The starting design is a 79-residue helical minibinder that rests its first two helices against its target, an HD domain-containing protein from Bacteroidota. All structures and binding outcomes here are computed, not measured.

Target sequence: MNENKFDVIYLESKIKSSNWWKTALKTIDSHYTNERGVMLSHHLEAVYQNIENIFNYPEIGFYKELFGLLHQIKLDKESVKNHLKIVALLHDLGKIEEDKTLIIPHPLTGKPAHKRHGLVGLMAAMEIIGNELEQLTQEKLIVYRTVELHDISFGLFREYRSSGDIPKSDKLSYIAKKIHPEPGAGILYLLIFKLADIHGHQSIEDVIWFYKIAASNYYKEFNIQLPIPTESDIR

Starting design: MINPPLLVKLIADEEDPEYIVDAIKYMMKTDQGEEFIKELAEFLIDSGRPEFARELLEGLKDKNMSDIKDKLIPYLRKN

The binder's Ile2, Leu6, Leu7 and Ile11 cover a hydrophobic patch formed by target Leu119, Met123 and Met126. Its second helix and the preceding loop pair charges with target Glu97, Asp99, Lys115 and Arg116. Each variant mutates the baseline, the best binder so far.

## p.Ile2Lys + p.Lys29Arg

Binder Ile2 lies against target Met123, while Lys29 pairs with target Glu97 and Asp99. Do these mutations affect binding at all? Yes, they are predicted to weaken it. Arg29 keeps the salt bridges, but Lys2 finds no lasting partner, so lost hydrophobic contact is a plausible cause.

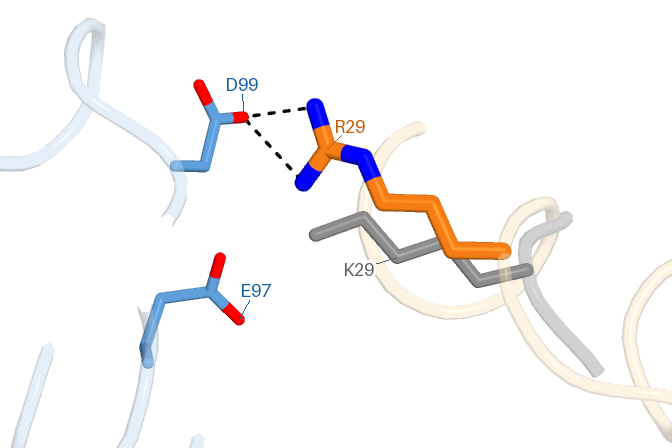
The p.Lys29Arg mutation beside target Glu97 and Asp99, with the old side chain gray, the new one orange and target residues blue. The close-ups each come from a single predicted structure, whose polar contacts are dashed; the text follows the consensus of the predictions, so the two can differ.

## p.Tyr19Ile + p.Lys25Val + p.Tyr26His

Binder Tyr19 hydrogen-bonds to target Glu148, Lys25 engages target Asp99 and Thr101, and Tyr26 covers target Glu97, Leu102, Val120 and Met123. Does replacing them improve affinity? No, predicted affinity is far poorer. His26 hydrogen-bonds to target Glu97, but Ile19 and Val25 cannot make their predecessors' polar contacts, which probably contributes.

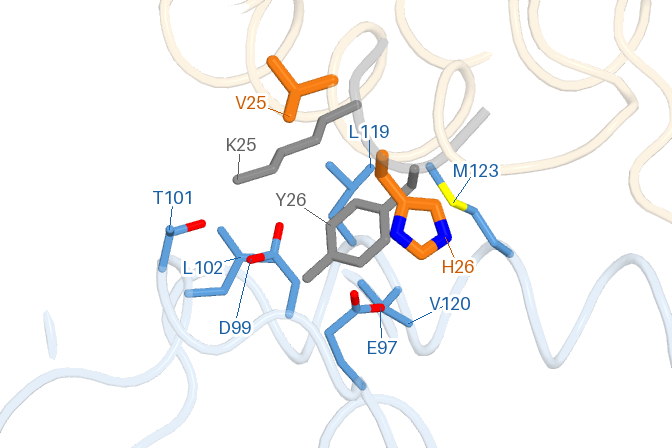
The p.Tyr26His + p.Lys25Val mutations near target Glu97, Asp99, Thr101 and Met123.

## p.Leu6Asn + p.Met27Gln + p.Lys29Arg

Binder Leu6 touches target Met126 and Asn131, Met27 grazes target Met123, and Lys29 bridges target Glu97 and Asp99. Is binding impaired by this set? Not at all: it is predicted to improve, and this variant becomes the baseline.

Asn6 hydrogen-bonds to the backbone of target Glu134 and meets target Leu136, Gln27 settles against target Met123, and Arg29 keeps only target Glu97. A polar side chain may suit the target loop's exposed backbone, though no single mutation can take the credit.

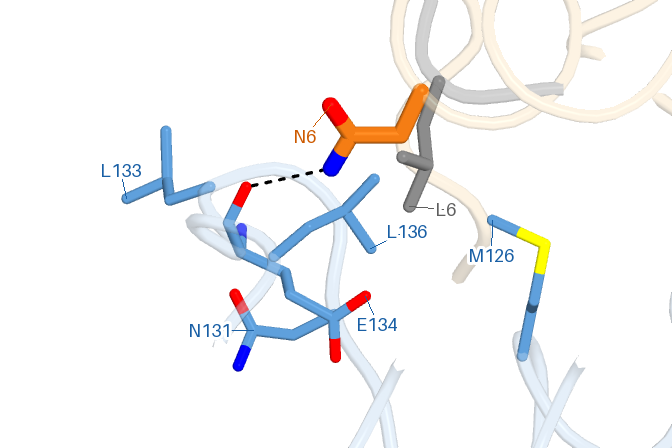
The p.Leu6Asn mutation among target Met126, Asn131, Glu134 and Leu136.

## p.Ile2Val + p.Asp13Glu + p.Asp16Leu

Binder Ile2 contacts target Met123, Met126 and Glu127, Asp13 brushes target Tyr174, and Asp16 pairs with target Arg116. How does the favourability of binding change? It falls sharply in the prediction. No reliable bound arrangement emerges, so contacts cannot explain the drop, although leucine cannot form a salt bridge.

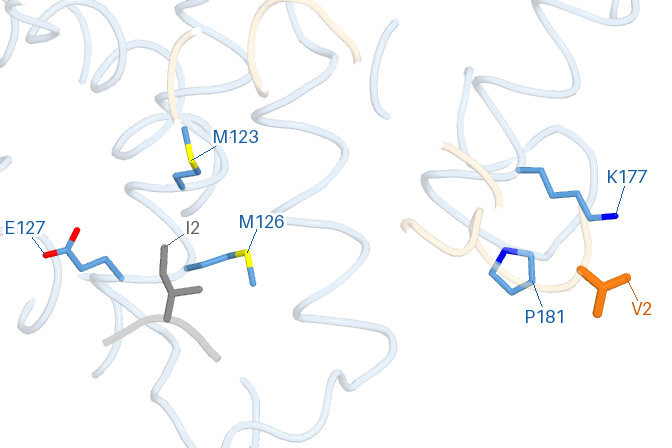
The p.Ile2Val mutation, overlaid on the baseline's pose, near target Met123, Met126 and Glu127.

## p.Tyr19Leu + p.Ala23Lys

Binder Tyr19 and Ala23 both touch target Leu119, and the tyrosine also reaches target Arg116 and Glu148. Does binding go down after these swaps? Yes, predicted binding drops steeply. Leu19 loses the hydrogen bond to target Glu148. Lys23 pairs with that glutamate but approaches the positive target Arg145, and binder Asp16 and Glu18 lose their salt bridges. Crowding and repulsion may both contribute.

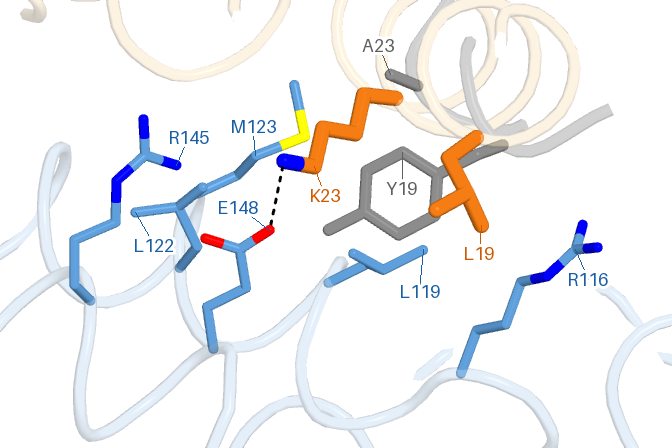
The p.Ala23Lys + p.Tyr19Leu mutations near target Leu119, Arg145 and Glu148.

## p.Leu7Pro + p.Asp16Ser

Binder Leu7 sits on target Met123 and Met126, and Asp16 pairs with target Arg116. Is binding gained or reduced? Greatly reduced, by the prediction. Pro7 still touches the methionines, but Ser16 has no stable partner. The missing salt bridge and proline's tendency to strain a helix are both likely costs.

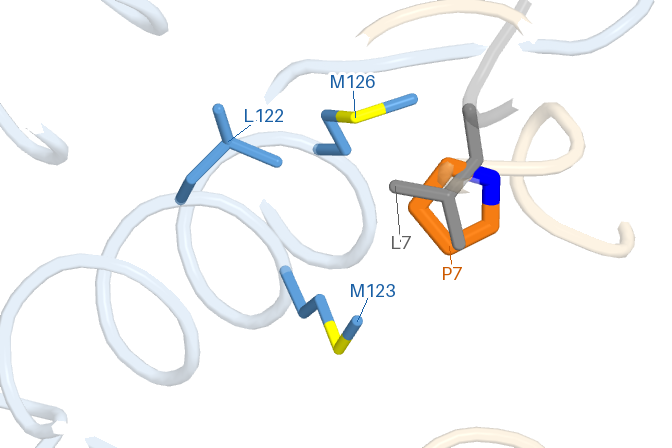
The p.Leu7Pro mutation beside target Leu122, Met123 and Met126.

## p.Asp13Trp + p.Glu18Trp + p.Arg29Phe

Binder Asp13 skims target Tyr174, while Glu18 and Arg29 pair with target Lys115 and Glu97, respectively. Do aromatic replacements make any difference? Yes, modelled binding is much weaker. The binder's placement is too uncertain to read contacts from, but trading complementary charges for bulky rings is a reasonable suspect.

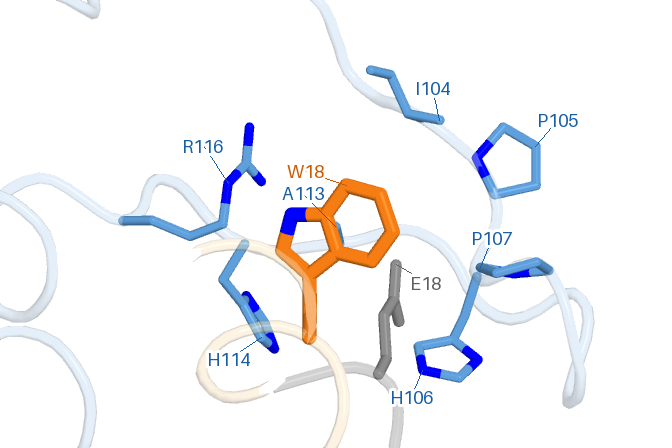
The p.Glu18Trp mutation with target His106, His114 and Arg116.

## p.Met1His + p.Gln27Met

Binder Met1 touches target Glu132 and shares a backbone hydrogen bond with it, while Gln27 rests on target Met123. Does this pair beat the baseline's affinity? No, computed affinity is poorer. His1 only brushes target Met126 and Glu127, and Met27 makes no consistent contact. Either loss could matter.

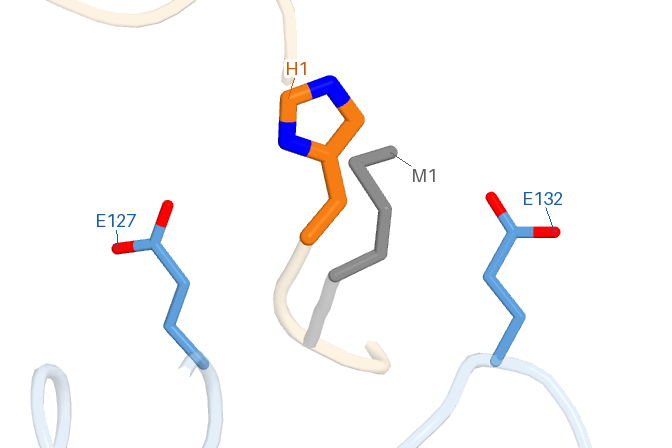
The p.Met1His mutation near target Glu127 and Glu132.

## p.Lys25Arg + p.Tyr26Val

Binder Lys25 engages target Asp99 and Thr101, and Tyr26 spans target Glu97, Val120 and Met123. Does binding suffer when they change? No, it is predicted to strengthen, and both mutations join the baseline.

Arg25 lies along target Asp99 and Thr101, keeping the hydrogen bond to the threonine, while Val26 touches only target Met123. Binder Ile11 now reaches target Leu119, and Asp22 gains a salt bridge to target Lys115. Together, the mutations may let the helices seat more closely.

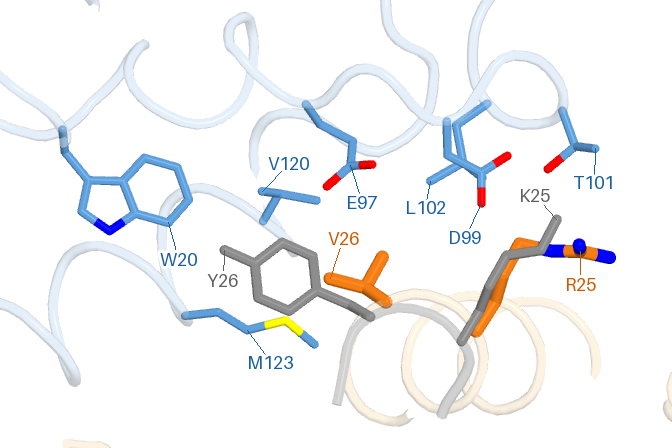
The p.Tyr26Val + p.Lys25Arg mutations near target Asp99, Thr101, Val120 and Met123.

## p.Ser47Asn + p.Lys71Arg

Binder Ser47 and Lys71, in the third and fifth helices, have no regular contact with the target. What happens to the favourability of binding? It is predicted to fall. The new residues make no lasting contact either, and binder Ile11 slips off target Leu119. The contacts offer no direct explanation.

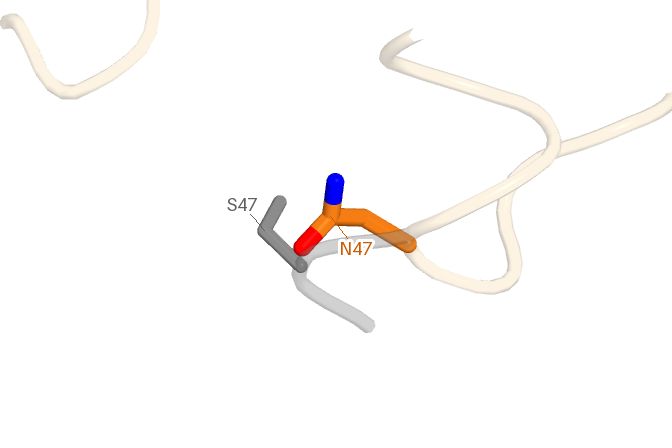
The p.Ser47Asn mutation, with no target residue close enough to show.

## p.Ile11Met + p.Ala23Tyr

Binder Ile11 and Ala23 both lean on target Leu119. Does binding decline with these replacements? Yes, predicted binding declines a great deal. Tyr23 reaches target Leu119 and Leu122, but Met11 disengages, and binder Leu7 and Asp16 lose target Met123 and Arg116, respectively. Those same losses accompany Lys23, suggesting that bulk here shifts the interface.

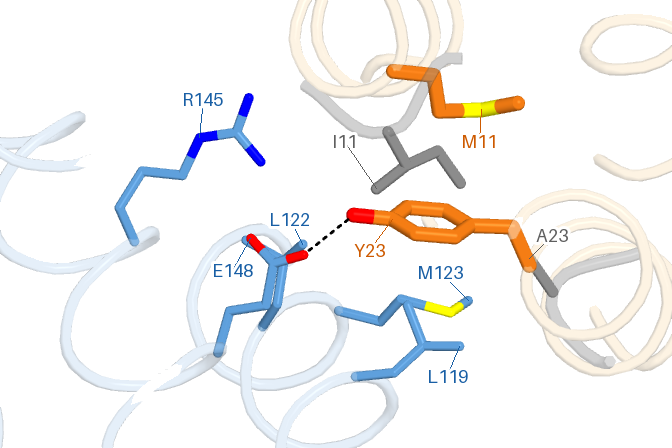
The p.Ala23Tyr + p.Ile11Met mutations around target Leu119, Leu122 and Met123.

## p.Ile11Val + p.Gly59Glu

Binder Ile11 touches target Leu119, whereas Gly59 has no settled target partner. Is binding gained or lost? Neither: the prediction is about level, and the baseline stays. Val11 only grazes target Leu119 and Leu122, and Glu59 remains unengaged. New salt bridges, from binder Asp13 to target Arg145 and binder Glu14 to target Lys178, may offset the looser packing and lost Arg25 contacts.

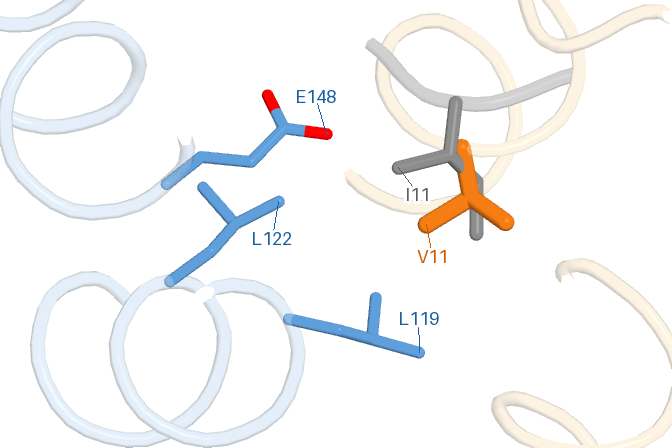
The p.Ile11Val mutation near target Leu119, Leu122 and Glu148.

## p.Asn6Trp + p.Leu10Phe + p.Glu18Asn

Binder Asn6 bonds to the backbone of target Glu134, Leu10 nestles among target Met126, Leu136 and Arg145, and Glu18 pairs with target Lys115. Does this set alter binding? Yes, it is predicted to weaken it greatly. Trp6 lies along target Asn131 to Leu133, and Phe10 adds target Leu122, Leu141 and Tyr144. That packing apparently cannot repay the polar bonds lost at binder positions 1, 3, 6 and 18.

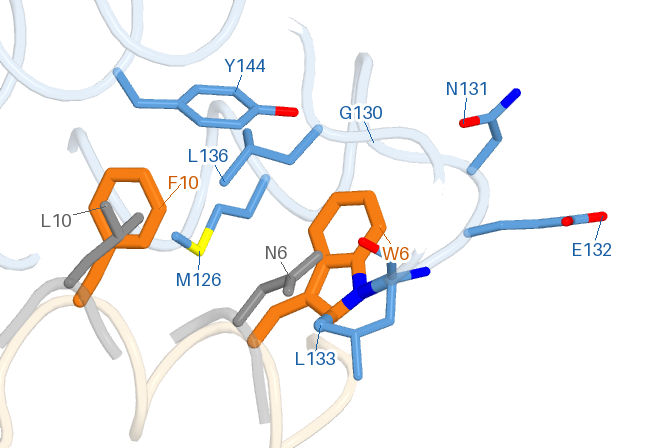
The p.Leu10Phe + p.Asn6Trp mutations among target Met126, Asn131, Leu133 and Tyr144.

## p.Leu10Ile + p.Glu14Ala + p.Arg25Met

Binder Leu10 contacts target Met126, Leu136 and Arg145, Glu14 just reaches target Lys178, and Arg25 holds target Asp99 and Thr101. Is affinity any better with these mutations? No, it is expected to be poorer. Ile10 trades target Leu136 for other hydrophobic neighbours, while Ala14 and Met25 lack stable partners. Losing the arginine's hydrogen bond may be part of the cost.

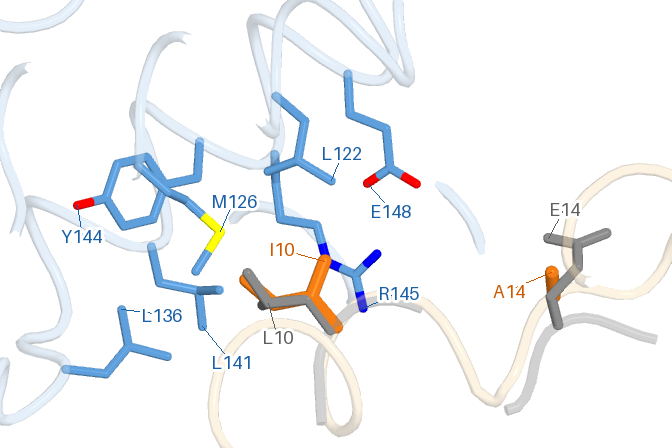
The p.Leu10Ile + p.Glu14Ala mutations near target Met126, Leu136, Leu141 and Arg145.

## p.Met1Lys + p.Asp13Gly + p.Tyr19His

Binder Met1 holds target Glu132, Asp13 lightly touches target Tyr174, and Tyr19 hydrogen-bonds to target Glu148. Is binding impaired here? Yes, severely, according to the prediction. His19 retains the tyrosine's contact with target Arg116 and Leu119 but not its hydrogen bond, and the binder's N-terminus shifts toward target Asn131. Both changes may contribute.

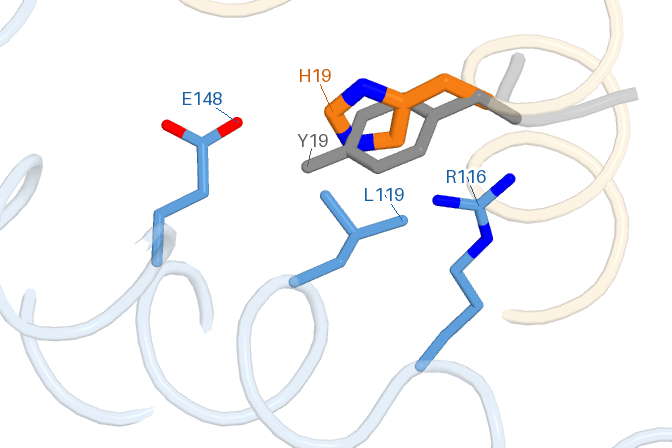
The p.Tyr19His mutation beside target Arg116, Leu119 and Glu148.

## What this target wants

The best predicted binder carries p.Leu6Asn + p.Lys25Arg + p.Tyr26Val + p.Met27Gln + p.Lys29Arg. It outranks the starting design, and its interface is modelled with confidence.

Final design: MINPPNLVKLIADEEDPEYIVDAIRVQMRTDQGEEFIKELAEFLIDSGRPEFARELLEGLKDKNMSDIKDKLIPYLRKN

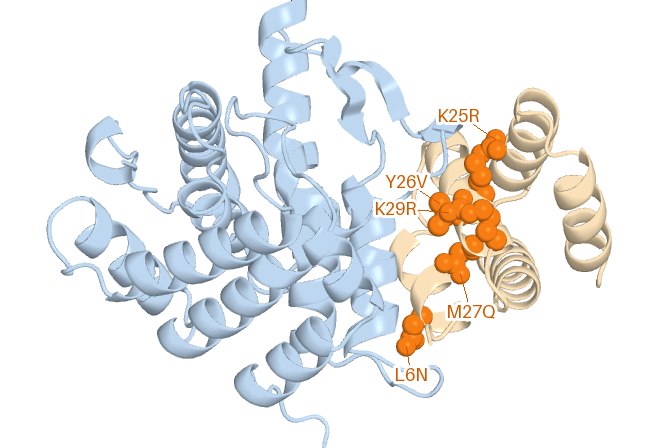
The whole final complex, with the target pale blue, the binder pale orange and side chains that differ from the start as orange spheres.

The predictions favour moderately sized hydrophobic side chains at binder positions 2, 7, 10 and 11, covering target Leu119, Met123, Met126 and Leu136. They prefer a small alanine at position 23, and valine is enough at 26 when paired with Arg25.

Around that core, they favour matched polar groups. Binder Asp16, Glu18 and Asp22 face target Lys115 and Arg116, while binder Arg25 and Arg29 face target Glu97, Asp99 and Thr101. Binder Tyr19 hydrogen-bonds to target Glu148, Gln27 rests on target Met123, and Met1, Asn3 and Asn6 bond to the target's backbone at Glu132 and Glu134.

Variants that enlarge binder Ala23, replace Tyr19, remove the acids at 16 or 18, or put proline in the first helix all fare far worse in the predictions. Because the mutations come in groups, each of these lessons is an inference, but together they favour preserving polar pairings over adding bulk.